# Design review of a minibinder against FliS

The target is the flagellar protein FliS from Paracoccaceae.

Target sequence: MNANAAISSYTEIQNQTRSDEDTGFNVVSTALNKLEKSLDLLQTSTNSLEREKAFQASLLTLYFLQKSLDFKSQGDLAISLFRLYEFCRIKVIENGINGSNDNHEIKKCHFFIKEILLAWELSRDK

Starting binder sequence: NAEEELADLFSNDDDVETIQEFLNRNPEIFDRIPPGVKPFLPSLMKILKKRVEERIAELEEEGEDEEAQELKEDYEEMLEFLRFFQ

In silico complex, binder last:
Amino acid sequence: MNANAAISSYTEIQNQTRSDEDTGFNVVSTALNKLEKSLDLLQTSTNSLEREKAFQASLLTLYFLQKSLDFKSQGDLAISLFRLYEFCRIKVIENGINGSNDNHEIKKCHFFIKEILLAWELSRDK
Amino acid sequence: NAEEELADLFSNDDDVETIQEFLNRNPEIFDRIPPGVKPFLPSLMKILKKRVEERIAELEEEGEDEEAQELKEDYEEMLEFLRFFQ
């Protein structure tokens, strides 16, 4: 009883701290997932309305991911990640809506975003 | 809370306008997410490099030399883009 009450109080404090970190991690994870799906649709869809929505979703999601970085507290690694997103943003702008016959540039971005997403999920375990 | 609601919006395939309006109404979310990102960045770049190198090696082992060369060139282009801005 008293030991269980003490354990419950300690667990609640740990869960609150973990929940705050997990919430930030989870928002970025869901944004990366949406970006991956949007880039997939952008390169694979034959429906022009679906491609327009995927184009807009890709750009909005890239904006969110770039704005979520804090260069003052995260240094050179945040700069590198920002530039990876910028590489993708430029490719989407140049090729996304009018590049239906040359999907390699979008396929390239999609590959790297998939790898970033997987690396992101694996980074939690560290 | 706002972060959980945003995660739901991203997950549920809500349209761009809905997400954009949410971000406009909740600008403080951008002050709260960067601390959550910070612990994961050092491992991210290391893991990304390792995964790309492993994929190239897998393609070479499978005899897919043209695909392996294409991936090498794509990765080099991305890395040069990063260096150009440094």

All structures and effects on binding described here are computed predictions, plausible estimates rather than measurements.

## The face around target Val27 and the patch at target Glu115

Binder mutation p.Phe10Asp on the target: a probable large impairment. In the starting design, which serves as the first template, Phe10 of helix 1 lies against target Thr30, Ala31, Lys34 and Phe64. The mutant cannot be placed reliably, so its contacts are unknown. Trading a large ring for a short, charged group presumably removes a hydrophobic anchor.

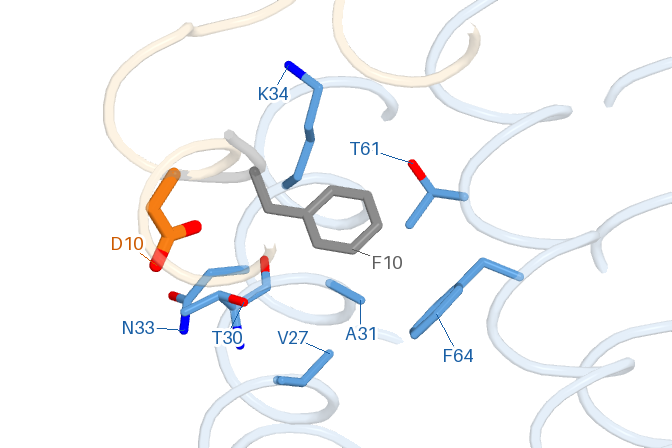
Mutation p.Phe10Asp laid onto the template's pose, with the old side chain gray, the new one orange, and target residues including Thr30, Ala31, Lys34 and Phe64 blue. Each close-up shows one of several predicted models, with close polar atoms joined by dashes; some don't hold up in repeat predictions, and the text doesn't count them.

The p.Leu48Ile mutant is predicted to engage the target less strongly than the template does. Leu48, in binder helix 3, rests on target Glu115 and Ile116, whereas isoleucine meets target Phe112 instead. The two side chains are equal in size and similarly hydrophobic, so the position of the branch probably matters.

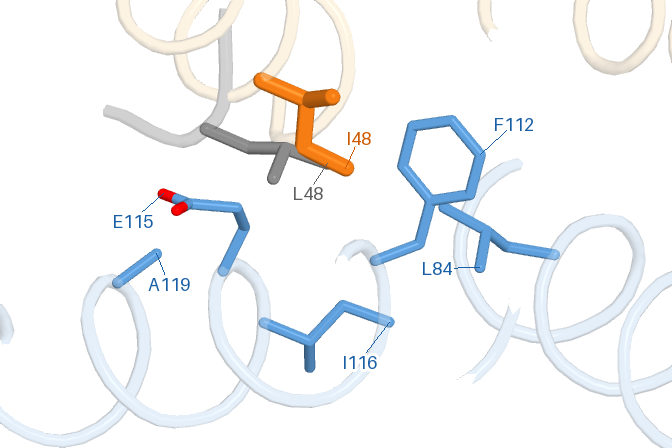
Mutation p.Leu48Ile beside target Phe112, Glu115, Ile116 and Ala119.

Mutant p.Glu3Asp, modelled against the target: a loss in affinity. Glu3 of binder helix 1 touches target Thr23 and Val27, but aspartate reaches only Thr23. Since the charge is unchanged, the missing methylene is the likely cause.

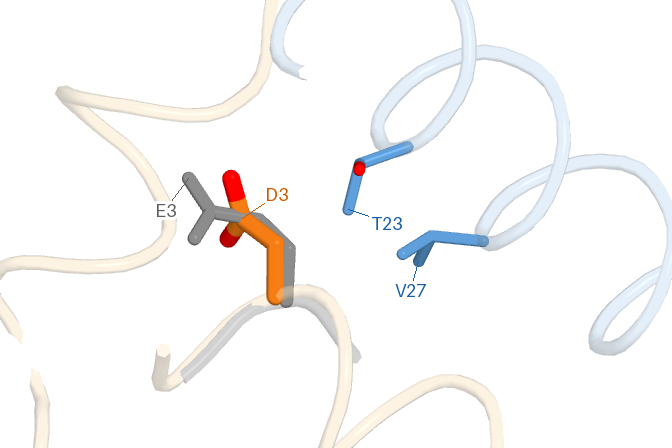
Mutation p.Glu3Asp with target Thr23 and Val27.

For p.Val37Thr, the predicted call is enhanced binding. Val37 of binder helix 3 contacts target Trp120; threonine keeps that contact and adds target Gly24. Farther off, binder Tyr75 picks up target Phe111 and Glu115. Threonine has valine's shape with a hydroxyl in place of one methyl, which may suit a partly polar site. This mutant becomes the template.

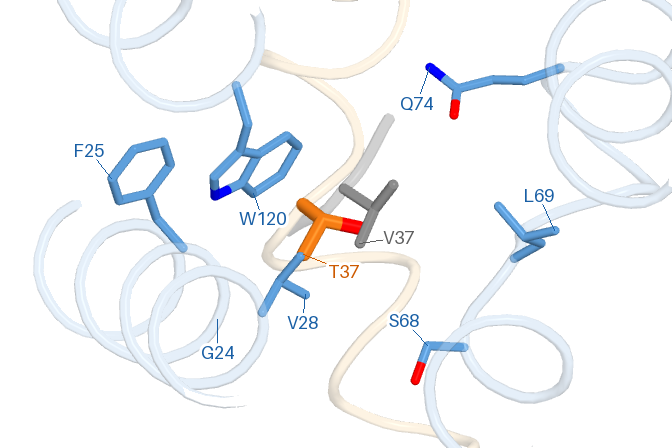
Mutation p.Val37Thr among target Gly24, Ser68 and Trp120.

Mutation p.Ala7Gln on the target: a probable wash. Ala7 of binder helix 1 sits on target Val27, while the longer glutamine extends to target Asn26 and Thr30. One set of surface contacts seems to substitute for another, and the template keeps alanine.

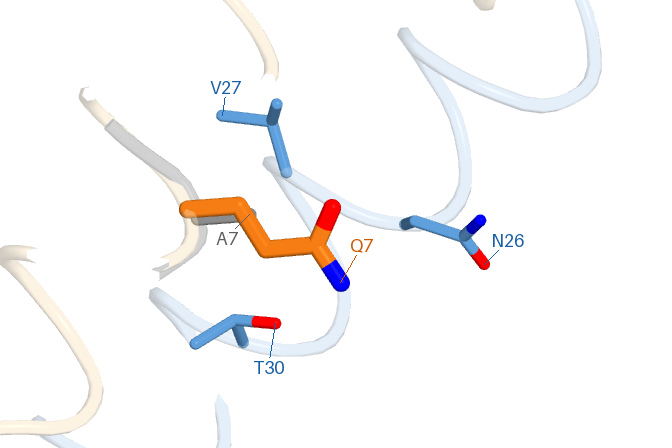
Mutation p.Ala7Gln facing target Asn26, Val27 and Thr30.

## The target stretch from Phe64 to Leu81

The p.Phe30Ile mutant is expected to bind far less strongly than the template. Both side chains, early in binder helix 3, contact target Phe64 and Lys67, so the local partners do not explain the drop. Along the helix, binder Thr37, Phe40 and Pro42 lose target Gly24, Trp120 and Leu77, respectively, suggesting that the flat ring helps seat this segment.

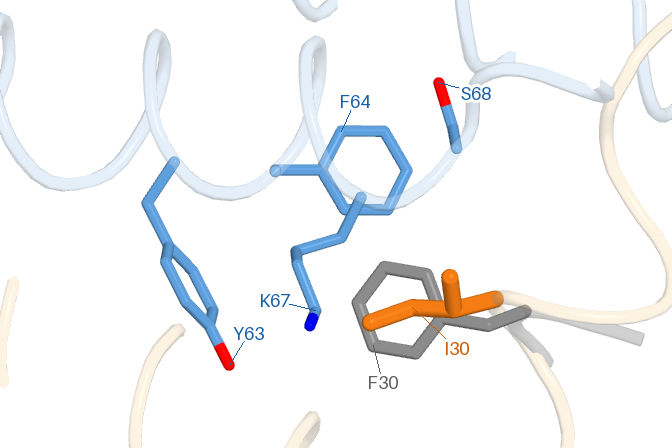
Mutation p.Phe30Ile next to target Tyr63, Phe64, Lys67 and Ser68.

Mutant p.Ile33Arg, assessed against the target: a large predicted loss in affinity. Ile33 of binder helix 3 nestles among target Val27, Phe64 and Ser68. Arginine leaves them for target Asp70, and the binder shifts. A long, charged chain is probably a poor fit for this compact, mostly nonpolar site.

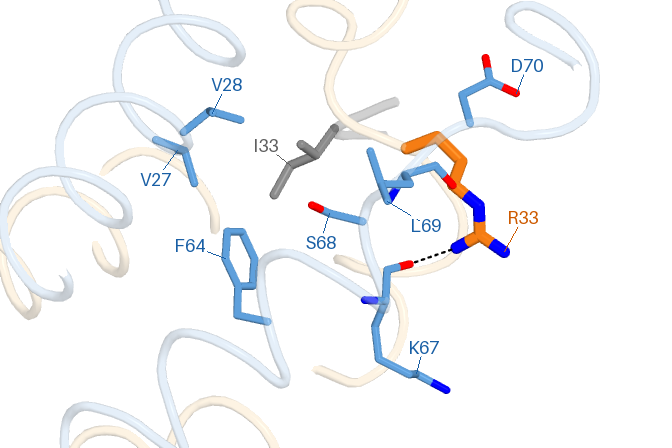
Mutation p.Ile33Arg with target Val27, Phe64, Ser68 and Asp70.

The predicted call on p.Lys38His is greatly reduced binding. Lys38 of binder helix 3 makes a backbone hydrogen bond to target Gln74, which histidine merely leans against. Binder Pro34 also loses target Asp70, and binder Pro42 loses target Leu77. The shorter, stiffer side chain may disturb how the backbone approaches the target.

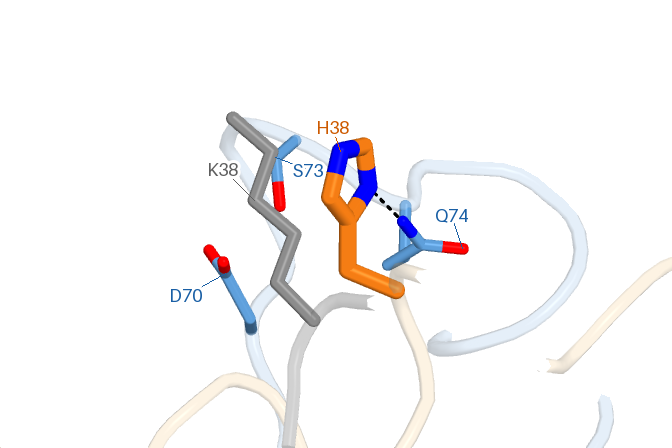
Mutation p.Lys38His near target Asp70, Ser73 and Gln74.

Mutations p.Phe30Asp, p.Leu41Phe and p.Phe84Leu together on the target: a probable large impairment. In binder helix 3, Asp30 gives up target Phe64 and only grazes Lys67, while Phe41 keeps target Gln74 and exchanges Leu77 for Leu69 and Leu81. Binder loop position 84 stays marginal. Losing the Phe30 ring is a plausible cause, given p.Phe30Ile, but the three effects cannot be separated.

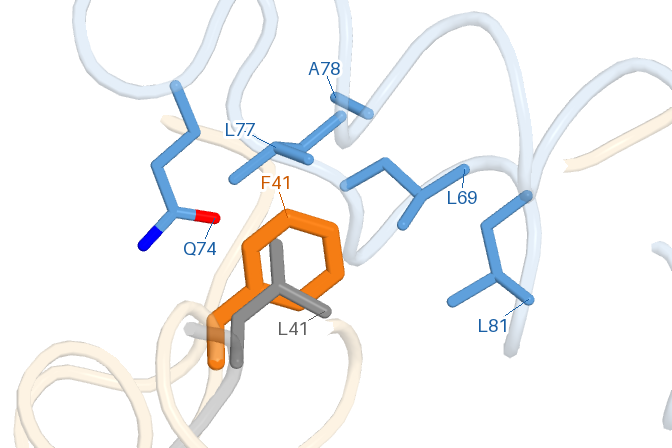
Mutation p.Leu41Phe among target Leu69, Gln74, Leu77 and Leu81.

## The aromatic patches at target Phe111 and Phe64

In the model, the p.Tyr75Phe mutant engages the target much less strongly than the template does. Tyr75 of binder helix 4 lies against target Phe111 and Glu115 and hydrogen bonds to the latter. Phenylalanine cannot make that bond; it contacts target Phe112, and the pose changes. Only the hydroxyl is removed, so it probably helps hold the helix in register.

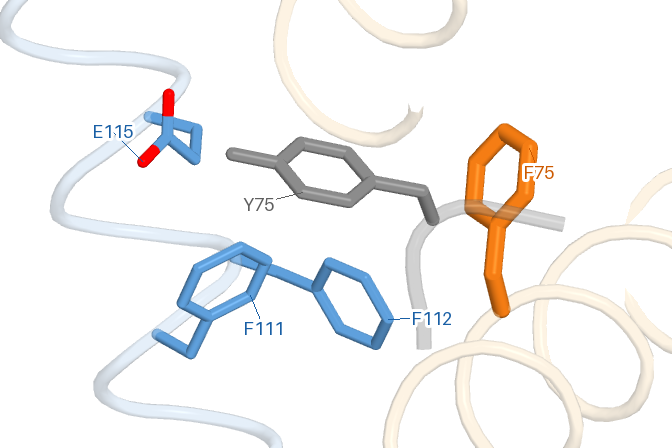
Mutation p.Tyr75Phe with target Phe111, Phe112 and Glu115.

Mutant p.Leu6Phe, modelled against the target: a large loss in affinity. This position in binder helix 1 contacts target Val27 and Phe64 with either side chain, but the binder moves, and its Glu3 and Ile19 lose target Val27 and Lys34, respectively. The larger ring may crowd a space that leucine already fills.

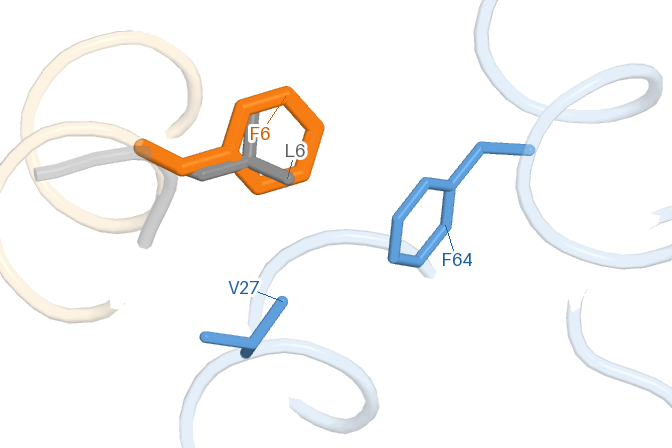
Mutation p.Leu6Phe beside target Val27 and Phe64.

## The loop at target Asp70 and the rim near target Arg83

For p.Pro34Ala, the prediction is enhanced binding. Pro34 of binder helix 3 presses on target Ser68, Leu69 and Asp70, whereas alanine only brushes Ser68 and Asp70. Binder Met78 gains target Ile116, but the lighter local contact does not explain the result. Removing the proline ring may let the backbone settle more comfortably. Ala34 joins Thr37 in the template.

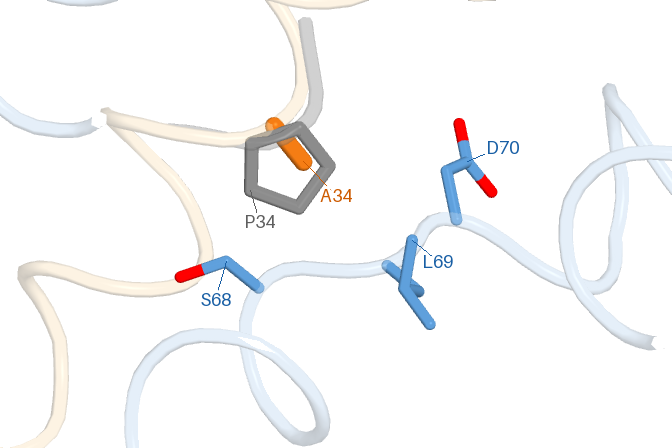
Mutation p.Pro34Ala alongside target Ser68, Leu69 and Asp70.

Mutation p.Phe84Trp on the target: probably a wash. Phe84, in a binder loop, hardly reaches target Arg83, and tryptophan only skims target Asp76, Ser80 and Arg83. Extra aromatic surface apparently adds little without close packing, and the mutation is not kept.

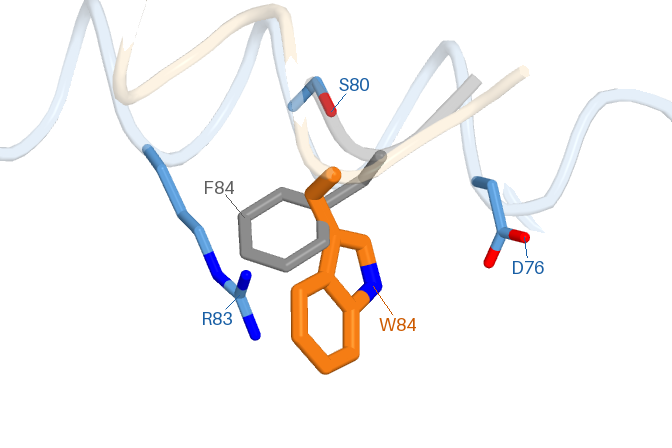
Mutation p.Phe84Trp near target Asp76, Ser80 and Arg83.

The mutant combining p.Lys38Arg, p.Pro39Tyr and p.Phe84Pro is predicted to engage the target more strongly than the template does. In binder helix 3, Arg38 trades the backbone hydrogen bond to target Gln74 for a salt bridge with target Asp70 and packing against Ser73 and Gln74. Binder Tyr39 reaches target Glu21, where proline had no consistent partner, while binder Pro84 makes no lasting contact.

Binder Thr37 also leaves target Gly24 and Trp120 to hydrogen bond with the backbone of target Ser68. The new polar contacts and the removal of a helical proline could all contribute, but no single mutation can be credited. All three enter the template.

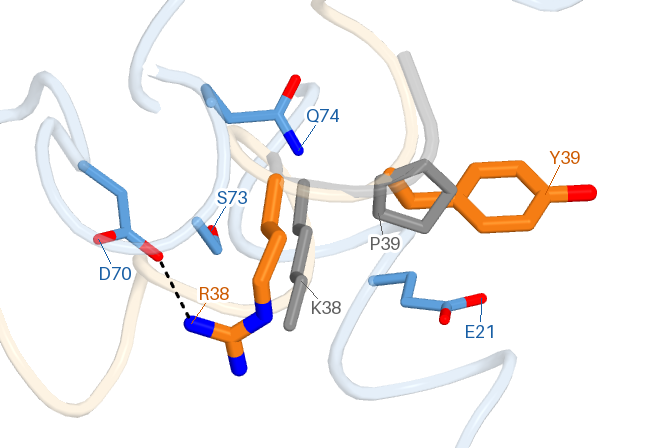
Mutations p.Lys38Arg and p.Pro39Tyr with target Glu21, Asp70, Ser73 and Gln74.

## Along the target's C-terminal helix

Mutant p.Asp74Trp, set against the target: a computed loss in affinity. Asp74 of binder helix 4 touches target Phe111, while tryptophan spreads over target His104, Lys107, Lys108, Phe111 and Phe112. However, binder Thr37 loses its hydrogen bond, and binder Leu44 and Leu48 lose target Ala119. Added bulk on one helix seems to compromise the fit of its neighbour.

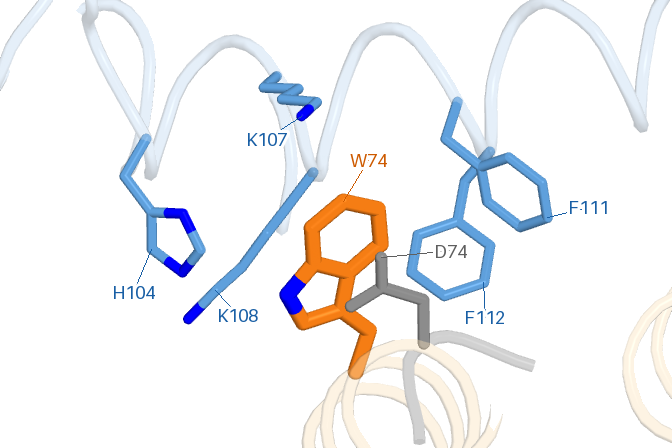
Mutation p.Asp74Trp with target His104, Lys107, Lys108, Phe111 and Phe112.

The predicted call for p.Phe40Ala is reduced binding. Phe40 of binder helix 3 spans target Glu21, Phe25, Trp120 and Arg124, bridging two target helices. Alanine retains only Phe25 and Trp120, and a methyl group presumably covers those aromatics less well than a ring does.

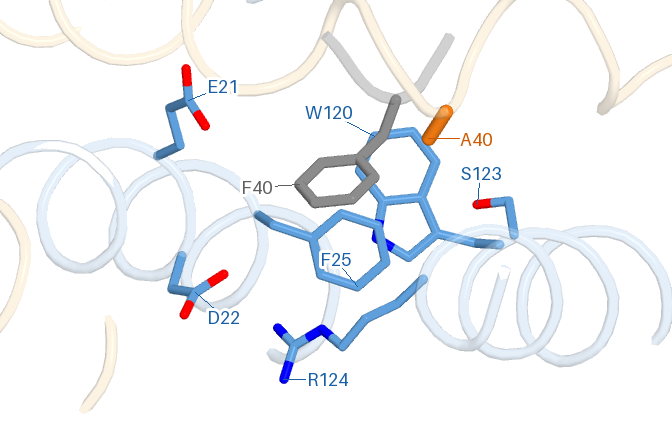
Mutation p.Phe40Ala among target Glu21, Phe25, Trp120 and Arg124.

The p.Leu48Ser mutant is expected to hold the target less strongly than the template does. Binder Leu48 now contacts target Glu115, Ile116 and Ala119; serine replaces this packing with a hydrogen bond to Glu115. The salt bridge from binder Arg38 to target Asp70 also disappears. Together with p.Leu48Ile, this suggests a need for both leucine's nonpolar bulk and its shape.

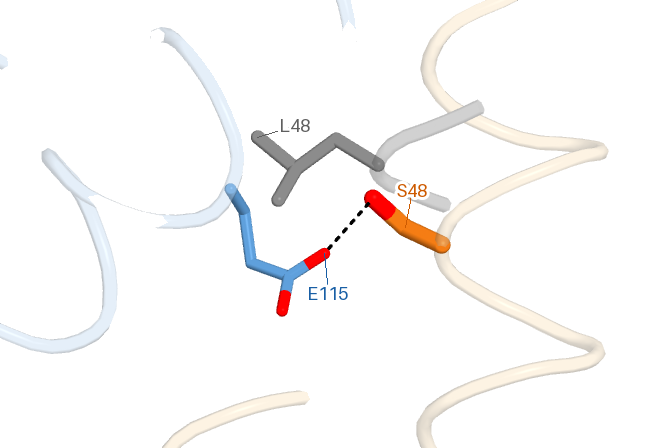
Mutation p.Leu48Ser beside target Glu115, with the template laid onto the mutant's pose.

Mutation p.Thr37Ser on the target: a probable impairment. Binder Thr37 hydrogen bonds to the backbone of target Ser68, but serine, despite its hydroxyl, rests on target Trp120 instead. Since valine also fares worse than threonine in the earlier template, the site appears to favor a hydroxyl and a methyl together, the branch perhaps orienting the polar group.

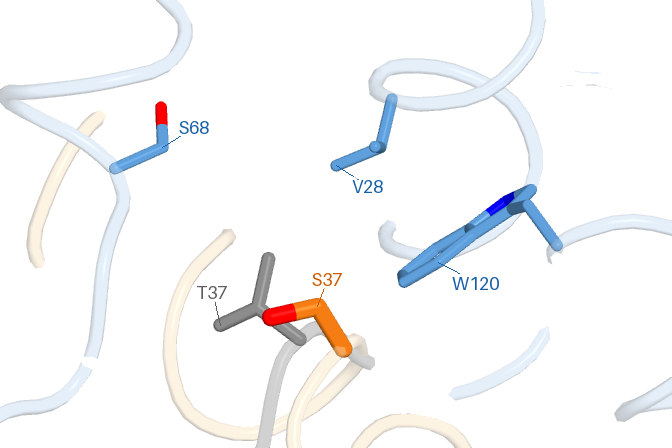
Mutation p.Thr37Ser with target Val28, Ser68 and Trp120.

## The whole interface

The best design carries p.Pro34Ala, p.Val37Thr, p.Lys38Arg, p.Pro39Tyr and p.Phe84Pro. It is predicted to bind far better than the starting design, and its interface is modelled with confidence.

Final binder sequence: NAEEELADLFSNDDDVETIQEFLNRNPEIFDRIAPGTRYFLPSLMKILKKRVEERIAELEEEGEDEEAQELKEDYEEMLEFLRPFQ

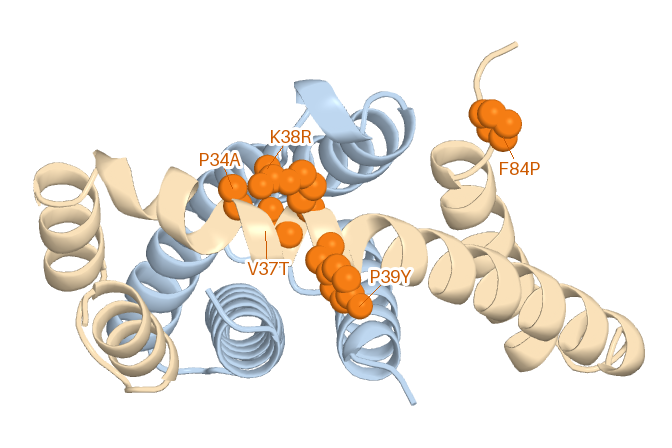
The final complex, with the target pale blue, the binder pale orange, and side chains that differ from the start as orange spheres.

The predictions favor a binder that covers the face around target Val27 and Phe64 with closely fitted hydrophobic side chains: leucine at binder position 6, phenylalanine at 10 and 30, and isoleucine at 33, with glutamate preferred to aspartate at 3. Along the target's C-terminal helix, they favor binder Phe40 against target Trp120, binder Leu48 against target Ile116, and binder Tyr75 with its hydroxyl on target Glu115.

Near the target loop, the modelled preference is for alanine over proline at binder position 34 and for threonine at 37, which can bond to the backbone of target Ser68. Binder Arg38, paired with target Asp70, and binder Tyr39 are supported only as part of a combination with Pro84. Binder positions 7 and 84 appear more tolerant.

The predictions argue against putting charged or small polar residues in place of the hydrophobic anchors, against histidine at binder position 38, and against larger rings at 6 or 74. Even conservative substitutions can be costly, and a mutation that adds local contacts can still lower predicted affinity when contacts elsewhere give way.